# A helical minibinder against a CDI immunity protein

The target, a CDI immunity protein domain-containing protein from Enterobacterales: MKFYDLYGFNGVSIFKAKSKVEEKLNFSFEERDSSYQGGIYYKFGDKESECFILKGNIDPFDGEPVEQMFSGYSVLLYVDMTSRSEEIKSLLSTKFDLLRHELFD

The starting binder, 81 residues long: GREEIERRRAALFRYRHYAHRVFNGNAPDSPEAVQARREIRVLSNFLDEVDDLPELTEENDRKKEAAIEEALAEIRRILAQ

Predicted complex (target, then binder):
């Protein structure tokens, strides 16, 4: 069973958020820079596996929040295709808010 | 050619923007929002793949064309559901 989870951070730079995720989950992000993702963002994994995408809450097309219901969160972590949502939640819960938990396909 | 690849990439980027608008304009569990999230995921993966091919070579042009066709096929499958 695979879930698609969204976490939000407020009051923390993307650099600090990156470091905290890496520490808590024991992996290293790849730094990427894309105008399609709003500039610098971080990725671990690929589309065929569990994948972590950490980016700013900004739609580069118009500068508005990409997650408008969660506009108070400046940094977002997408956890795609995970089978370990409870483990990840317990590791991240002290600093990160779980905003969406979706079972998908 | 390369001009056509860039035109299609820009169109798919614009499509993702409209998918974000659909998602944000509907209830999160609505069929419209669910479809939009699936489209956003496909298109974000596509744009990510194109970002991994920065050199302007014939080989990368072919890879970008293949990625465009795969993204379109996945979008068609989502729309058929």
């Amino acid at each position: 069973m695979k879930f698609y989870d969204l976490y939000g951070f407020n009051g923390v730079s993307i650099f600090k958020a990156k470091s905290k995720v890496e520490e808590k989950l024991n992996f290293s992000f790849e730094e990427r820079d894309s105008s399609y993702q709003g500039g610098i963002y971080y990725k671990f994994g690929d589309k065929e596996s569990e994948c972590f995408i950490l980016k700013g809450n900004i739609d580069p097309f118009d500068g508005e929040p990409v997650e408008q219901m969660f506009s108070g969160y400046s940094v977002l972590l997408y956890v795609d295709m995970t089978s370990r949502s409870e483990e990840i939640k317990s590791l991240l819960s002290t600093k990160f808010d779980l905003l969406r938990h979706e079972l998908f396909d | 050619g390369r001009e056509e690849i860039e035109r299609r990439r820009a169109a798919l980027f614009r499509y993702r923007h409209y998918a974000h608008r659909v998602f944000n304009g509907n209830a999160p569990d609505s069929p419209e929002a669910v479809q939009a999230r699936r489209e956003i995921r496909v298109l974000s993966n596509f744009l990510d793949e194109v970002d991994d091919l920065p050199e302007l070579t014939e080989e990368n042009d072919r890879k970008k064309e293949a990625a465009i066709e795969e993204a379109l096929a996945e979008i068609r499958r989502i729309l058929a559901q």

The site on the target combines strands and loops. The strands present Tyr4, Ser34, Tyr41 and Ile53 among the charged Arg32, Lys43, Arg100 and Glu102. The loops supply Tyr36, Phe104 and an acidic stretch from Asp59 to Met69. Helix 1 of the binder lies mainly against the loops, and helix 2 runs across the strands.

All structures and binding effects described here come from computation, not measurement. Each mutant carries substitutions in the binder and is compared with the baseline, the best design up to that point.

## Helix 2 and the target's strands

D52Q is predicted to be favorable. Binder Asp52 forms a salt bridge with target Arg32 but also lies near the like charge of target Glu30. Neutral glutamine rests against Arg32, and relief of the repulsion may outweigh the lost ion pair. This mutant becomes the baseline.

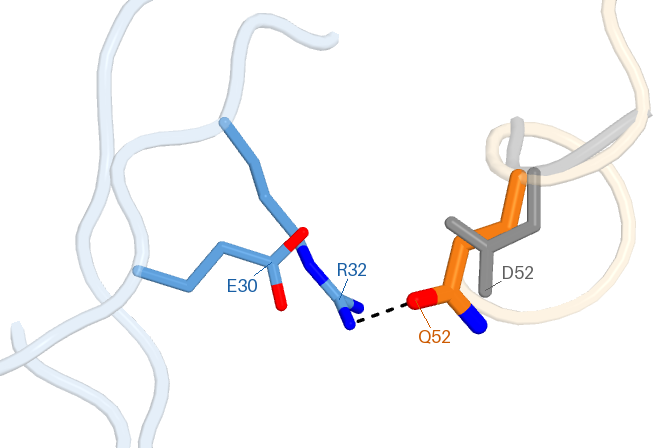
D52Q beside target Glu30 and Arg32, with the old side chain in gray, the new one in orange and target residues in blue. In every panel, a dashed line is a polar contact in that particular model; the discussion ignores those that don't recur across predictions.

Compared with the baseline, the binder carrying R9I and R41V shows a gain in predicted affinity. In helix 1, Ile9 meets target Tyr36 as arginine does. In helix 2, Val41 gives up a salt bridge to target Asp80 but keeps target Tyr4 and adds Phe104. Nonpolar side chains plausibly suit these aromatic surfaces, though neither substitution can be credited alone. Both are retained.

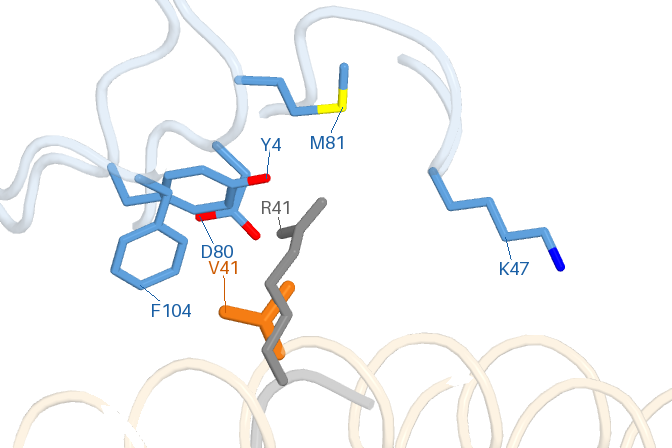
R41V with target Tyr4, Asp80 and Phe104.

R21Y and Q52I, placed together in the baseline, shift modelled binding sharply for the worse. They remove the salt bridge from binder Arg21 to target Asp62 and replace the glutamine against target Arg32. No reliable bound structure emerges, so the new contacts and the share of each substitution are unknown. Neither is kept.

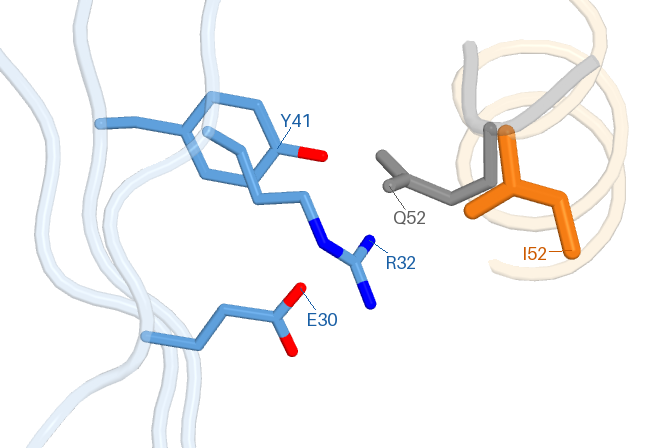
Q52I with target Glu30, Arg32 and Tyr41.

With L47F and D48L, the binder is expected to bind far more tightly. Phe47 takes over leucine's contact with target Tyr36. Binder Asp48 makes salt bridges to target Arg32 and Lys43 and a hydrogen bond to target Tyr41; Leu48 instead nestles against target Tyr41, Lys43 and Ile53, with a backbone hydrogen bond to Arg32. This charged region appears to offer useful nonpolar surface, although the gain belongs to the pair. Both enter the baseline.

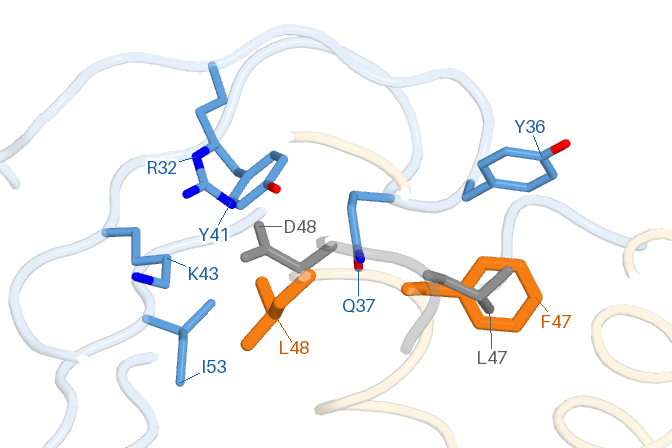
L47F and D48L among target Arg32, Tyr36, Tyr41, Lys43 and Ile53.

R37I with D51M is computed to be strongly unfavorable. In the baseline, binder Arg37 pairs with target Glu102, and binder Asp51 hydrogen-bonds to target Ser34 and Tyr41. Neither nonpolar replacement can reproduce those bonds, which may be why the mutant cannot be placed on the target with confidence. The baseline stands.

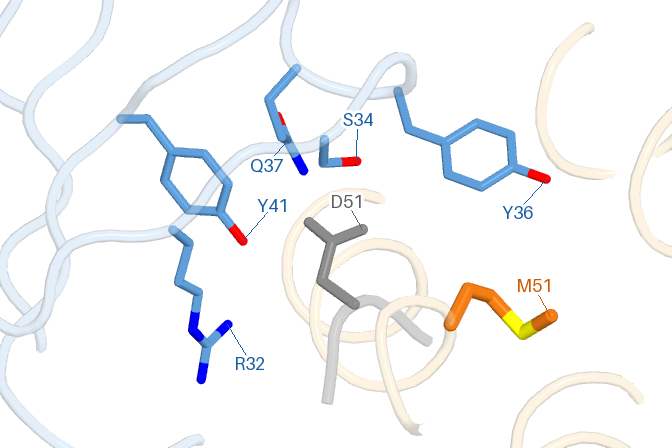
D51M overlaid on the baseline pose, near target Ser34, Tyr36 and Tyr41.

Relative to the baseline, the binder carrying Q52D shows essentially no change in predicted affinity. Aspartate restores the salt bridge to target Arg32, this time without a close approach to target Glu30. The preference at position 52 therefore seems to depend on its surroundings. Gln52 stays.

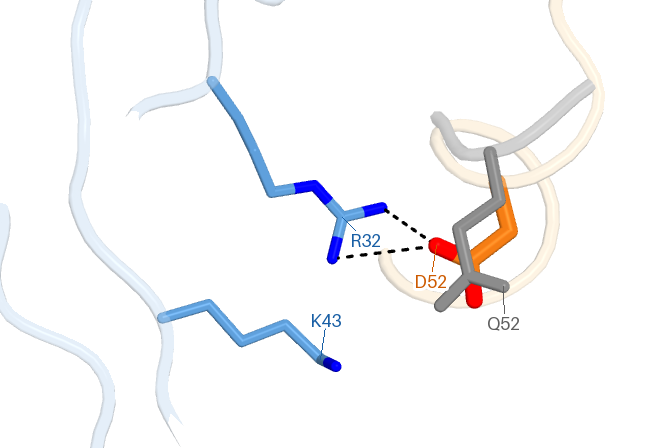
Q52D with target Arg32 and Lys43.

## Around target Arg100 and Phe104

F23A, introduced into helix 1, shifts predicted binding favorably. Phe23 leans on target Arg100, whereas alanine makes no lasting contact. Elsewhere, binder Pro28 now meets target Met69, and binder Val34 meets target Phe104. Removing the ring may let the neighboring surfaces settle together. Ala23 is carried forward.

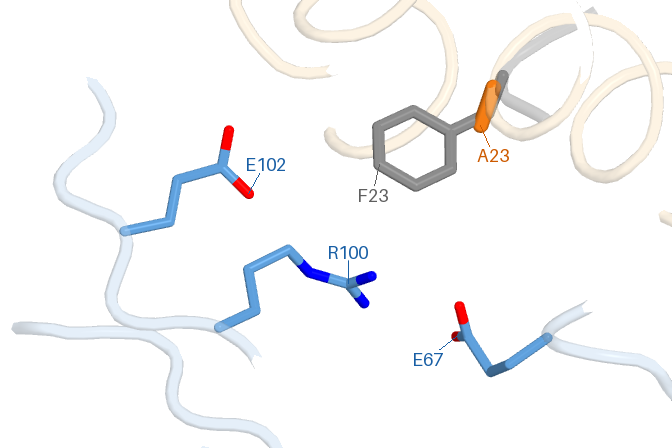
F23A with target Glu67, Arg100 and Glu102.

The V41L mutant is expected to bind on a par with the baseline. Leucine keeps valine's contact with target Tyr4, but target Phe104 loses touch with binder positions 34, 37 and 41. The longer side chain brings no evident benefit, and Val41 remains.

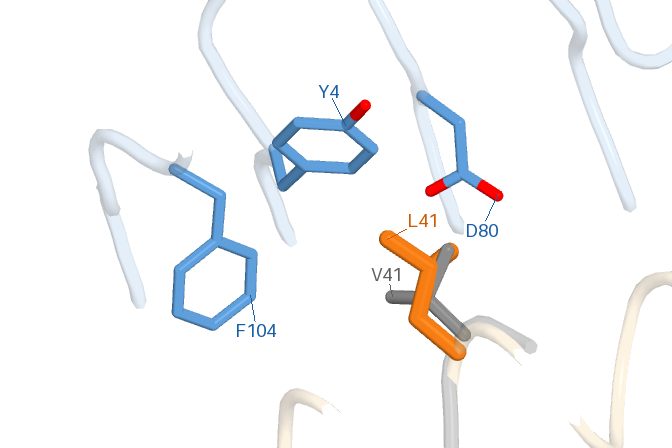
V41L with target Tyr4, Asp80 and Phe104.

R38Y has no appreciable computed effect. At this helix 2 position, tyrosine lies against target Phe104 just as arginine does, apparently an even exchange. Arg38 is kept.

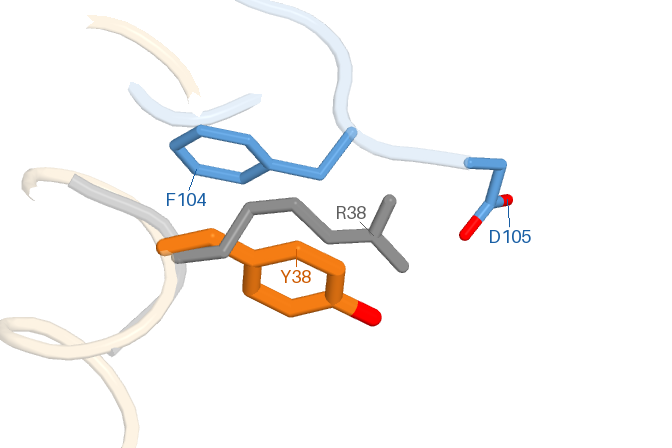
R38Y with target Phe104 and Asp105.

Against the baseline, the binder carrying R37L shows a large loss of predicted affinity. Arg37 extends from helix 2 along target Arg100, Glu102 and Phe104, forming a salt bridge with Glu102. The leucine mutant yields no dependable complex and is set aside. This single substitution isolates the importance of Arg37, whose reach and charge seem to outweigh any repulsion from target Arg100.

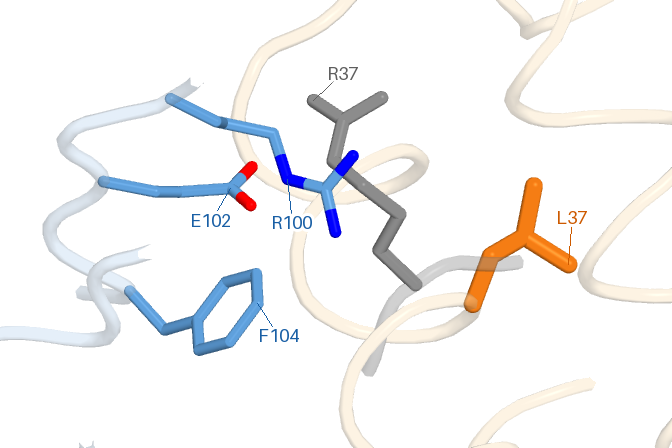
R37L overlaid on the baseline pose, with target Arg100, Glu102 and Phe104.

P28I, placed in the loop after helix 1, leaves modelled binding about where it was. Isoleucine keeps proline's contact with target Met69 and also reaches target Arg100, while binder Asn24 gains a hydrogen bond to the Met69 backbone. The contacts do not explain why these additions bring no gain. Pro28 stays.

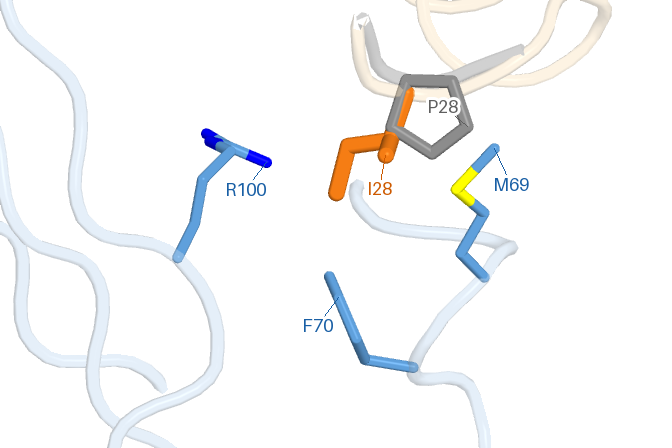
P28I with target Met69, Phe70 and Arg100.

With F13M and R37Y, binding is expected to be far looser. Binder Phe13 sits among target Tyr36, Pro60 and Phe61, but methionine only grazes target Gln37. Binder Tyr37 finds no stable partner, and the salt bridge to target Glu102 is gone. The loss fits the other replacements of Arg37, so the cost of F13M itself remains uncertain. Both are dropped.

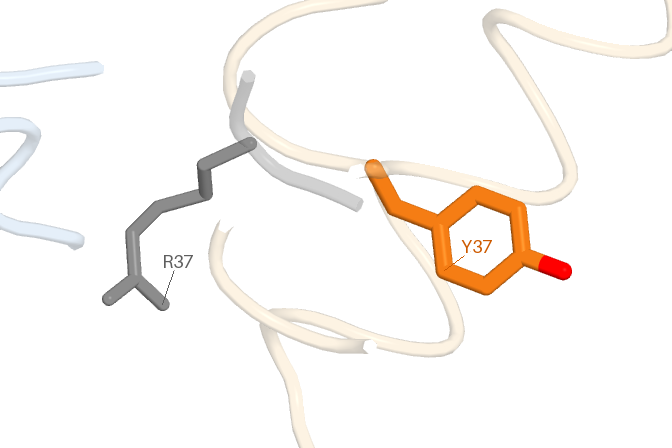
R37Y, with the baseline binder overlaid on the mutant's pose.

R38W is predicted to be neutral. Tryptophan touches target Asp105 as well as the Phe104 that arginine already contacts. Position 38 thus seems tolerant of different large side chains, and the baseline is unchanged.

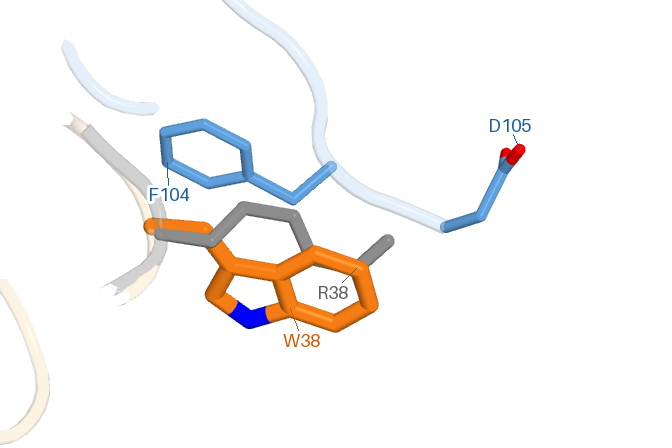
R38W with target Phe104 and Asp105.

## Target Ser34 and the aromatic loops

Compared with the baseline, the binder carrying D51T loses predicted affinity. Threonine touches target Ser34 but lacks aspartate's hydrogen bonds to target Ser34 and Tyr41. The backbone hydrogen bond from binder Leu48 to target Arg32 also disappears. A carboxylate appears better suited to these target hydroxyl groups, and Asp51 is retained.

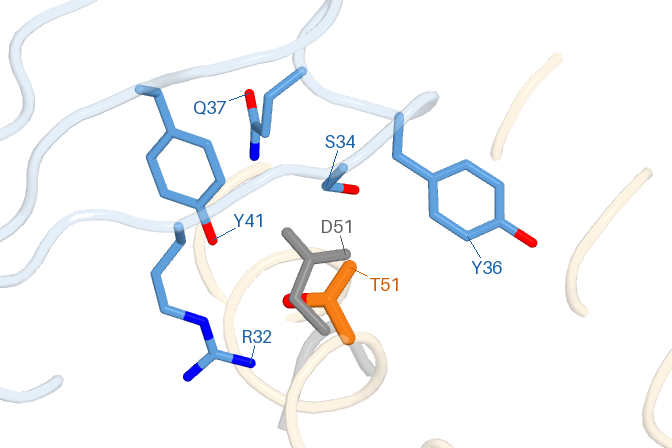
D51T with target Arg32, Ser34 and Tyr41.

F13W and H17Y, introduced together into helix 1, leave computed binding much as it was. Trp13 preserves the packing against target Tyr36, Pro60 and Phe61 and adds a hydrogen bond to the Tyr36 backbone. Binder Tyr17 stays against target Phe61, trading histidine's hydrogen bond to target Asp59 for one to Asp62. The larger rings seem to do similar work and are not adopted.

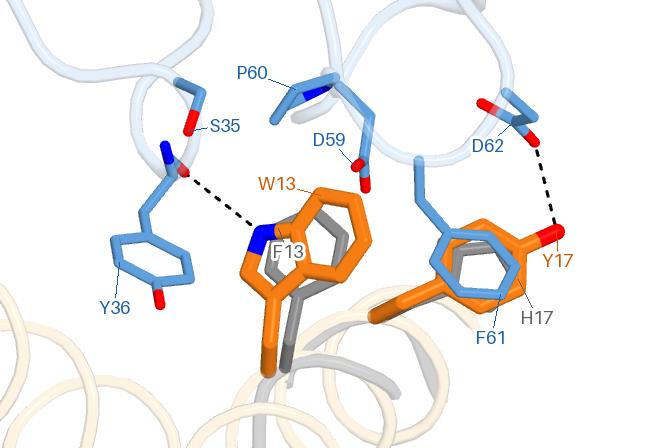
F13W and H17Y with target Tyr36, Asp59, Pro60, Phe61 and Asp62.

The mutant with H17R and F47E is expected to bind more loosely. Arg17 remains beside target Asp59 and Phe61 but lacks histidine's hydrogen bond. Binder Glu47 hydrogen-bonds to target Ser34 in place of the ring contact with target Tyr36, and binder Phe13 slips off target Pro60 and Phe61. Disturbed aromatic packing is a plausible cause, though either substitution could be responsible. Neither is kept.

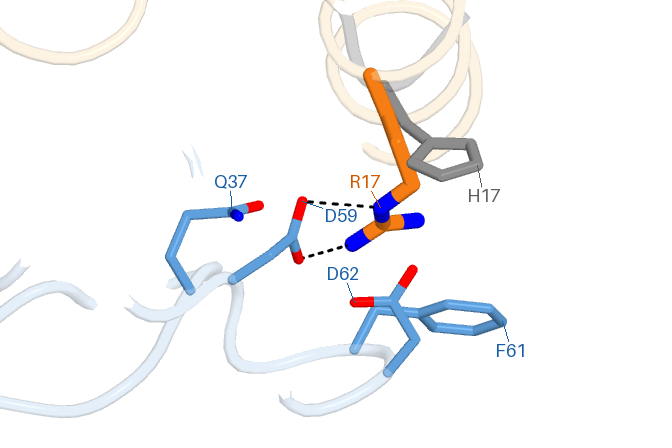
H17R with target Gln37, Asp59, Phe61 and Asp62.

## The end of helix 1 and the acidic loop

R21V has little or no predicted effect. Arg21 pairs with target Asp62 and touches target Gln68, while valine makes no persistent contact. The salt bridge appears dispensable here, which suggests that its loss alone does not explain the result for R21Y with Q52I. Arg21 remains.

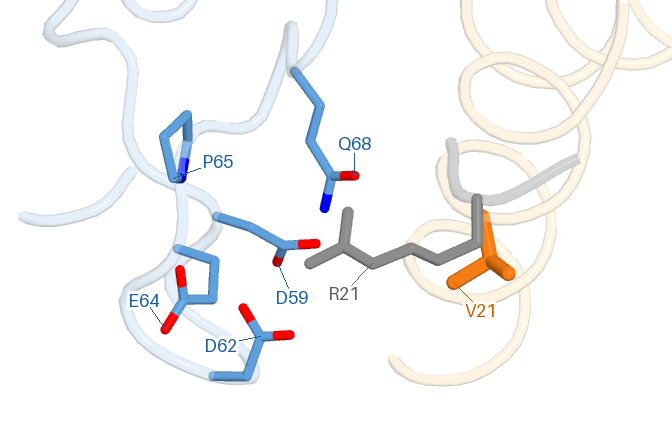
R21V with target Asp62, Glu64 and Gln68.

Relative to the baseline, the binder carrying N24D shows about the same modelled affinity. Aspartate still touches target Gln68, but loses asparagine's hydrogen bonds to the backbone of target Val66 and Gln68 and lies near the like charge of Glu67. Binder Arg21 switches from target Asp62 to the Val66 backbone, perhaps compensating. Asn24 stays.

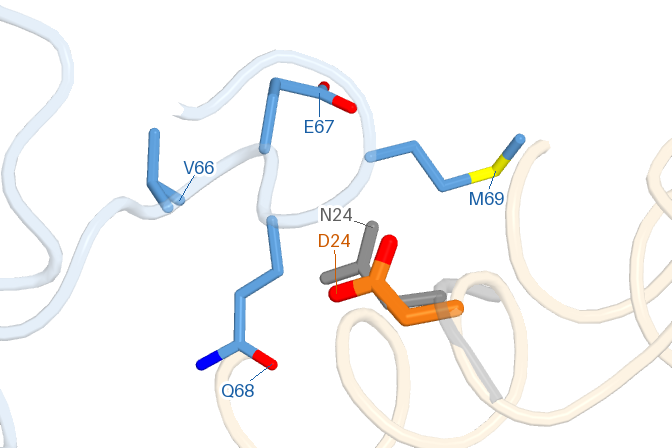
N24D with target Val66, Glu67, Gln68 and Met69.

## The interface as a whole

The best design of the series carries R9I, F23A, R41V, L47F, D48L and D52Q, and is predicted to bind far better than the starting binder.

Its sequence: GREEIERRIAALFRYRHYAHRVANGNAPDSPEAVQARREIVVLSNFFLEVDQLPELTEENDRKKEAAIEEALAEIRRILAQ

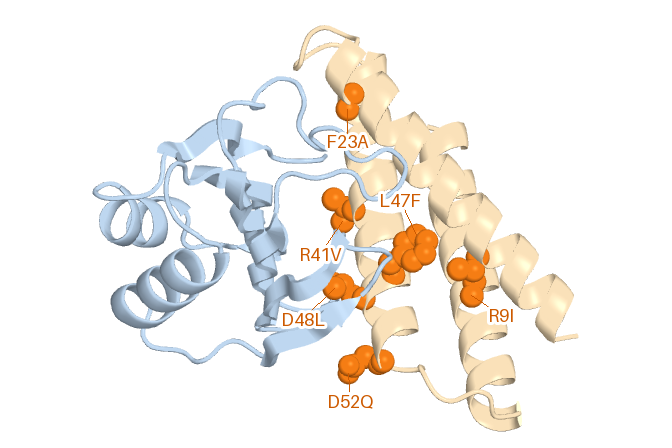
The final complex, with the target in pale blue, the binder in pale orange and side chains that differ from the start as orange spheres.

The predictions favor nonpolar packing combined with well-placed polar anchors. On helix 2, the anchors are Arg37, paired with target Glu102, and Asp51, bonded to target Ser34 and Tyr41. Phe47 and Leu48 are favored as a pair against target Tyr36, Tyr41 and Ile53, as are Ile9 and Val41 against target Tyr36, Tyr4 and Phe104. On helix 1, rings at positions 13 and 17 appear to suit the surface around target Phe61. A small residue is preferred to phenylalanine at binder position 23, and glutamine is at least as good as aspartate at 52.

Binder positions 24, 28 and 38 tolerate the substitutions tried, and position 21 accepts valine, all without predicted gain. The predictions argue against replacing Arg37 with a nonpolar or aromatic residue, giving up the hydrogen bonds of Asp51, introducing charges at 17 and 47 together, or combining Tyr21 with Ile52.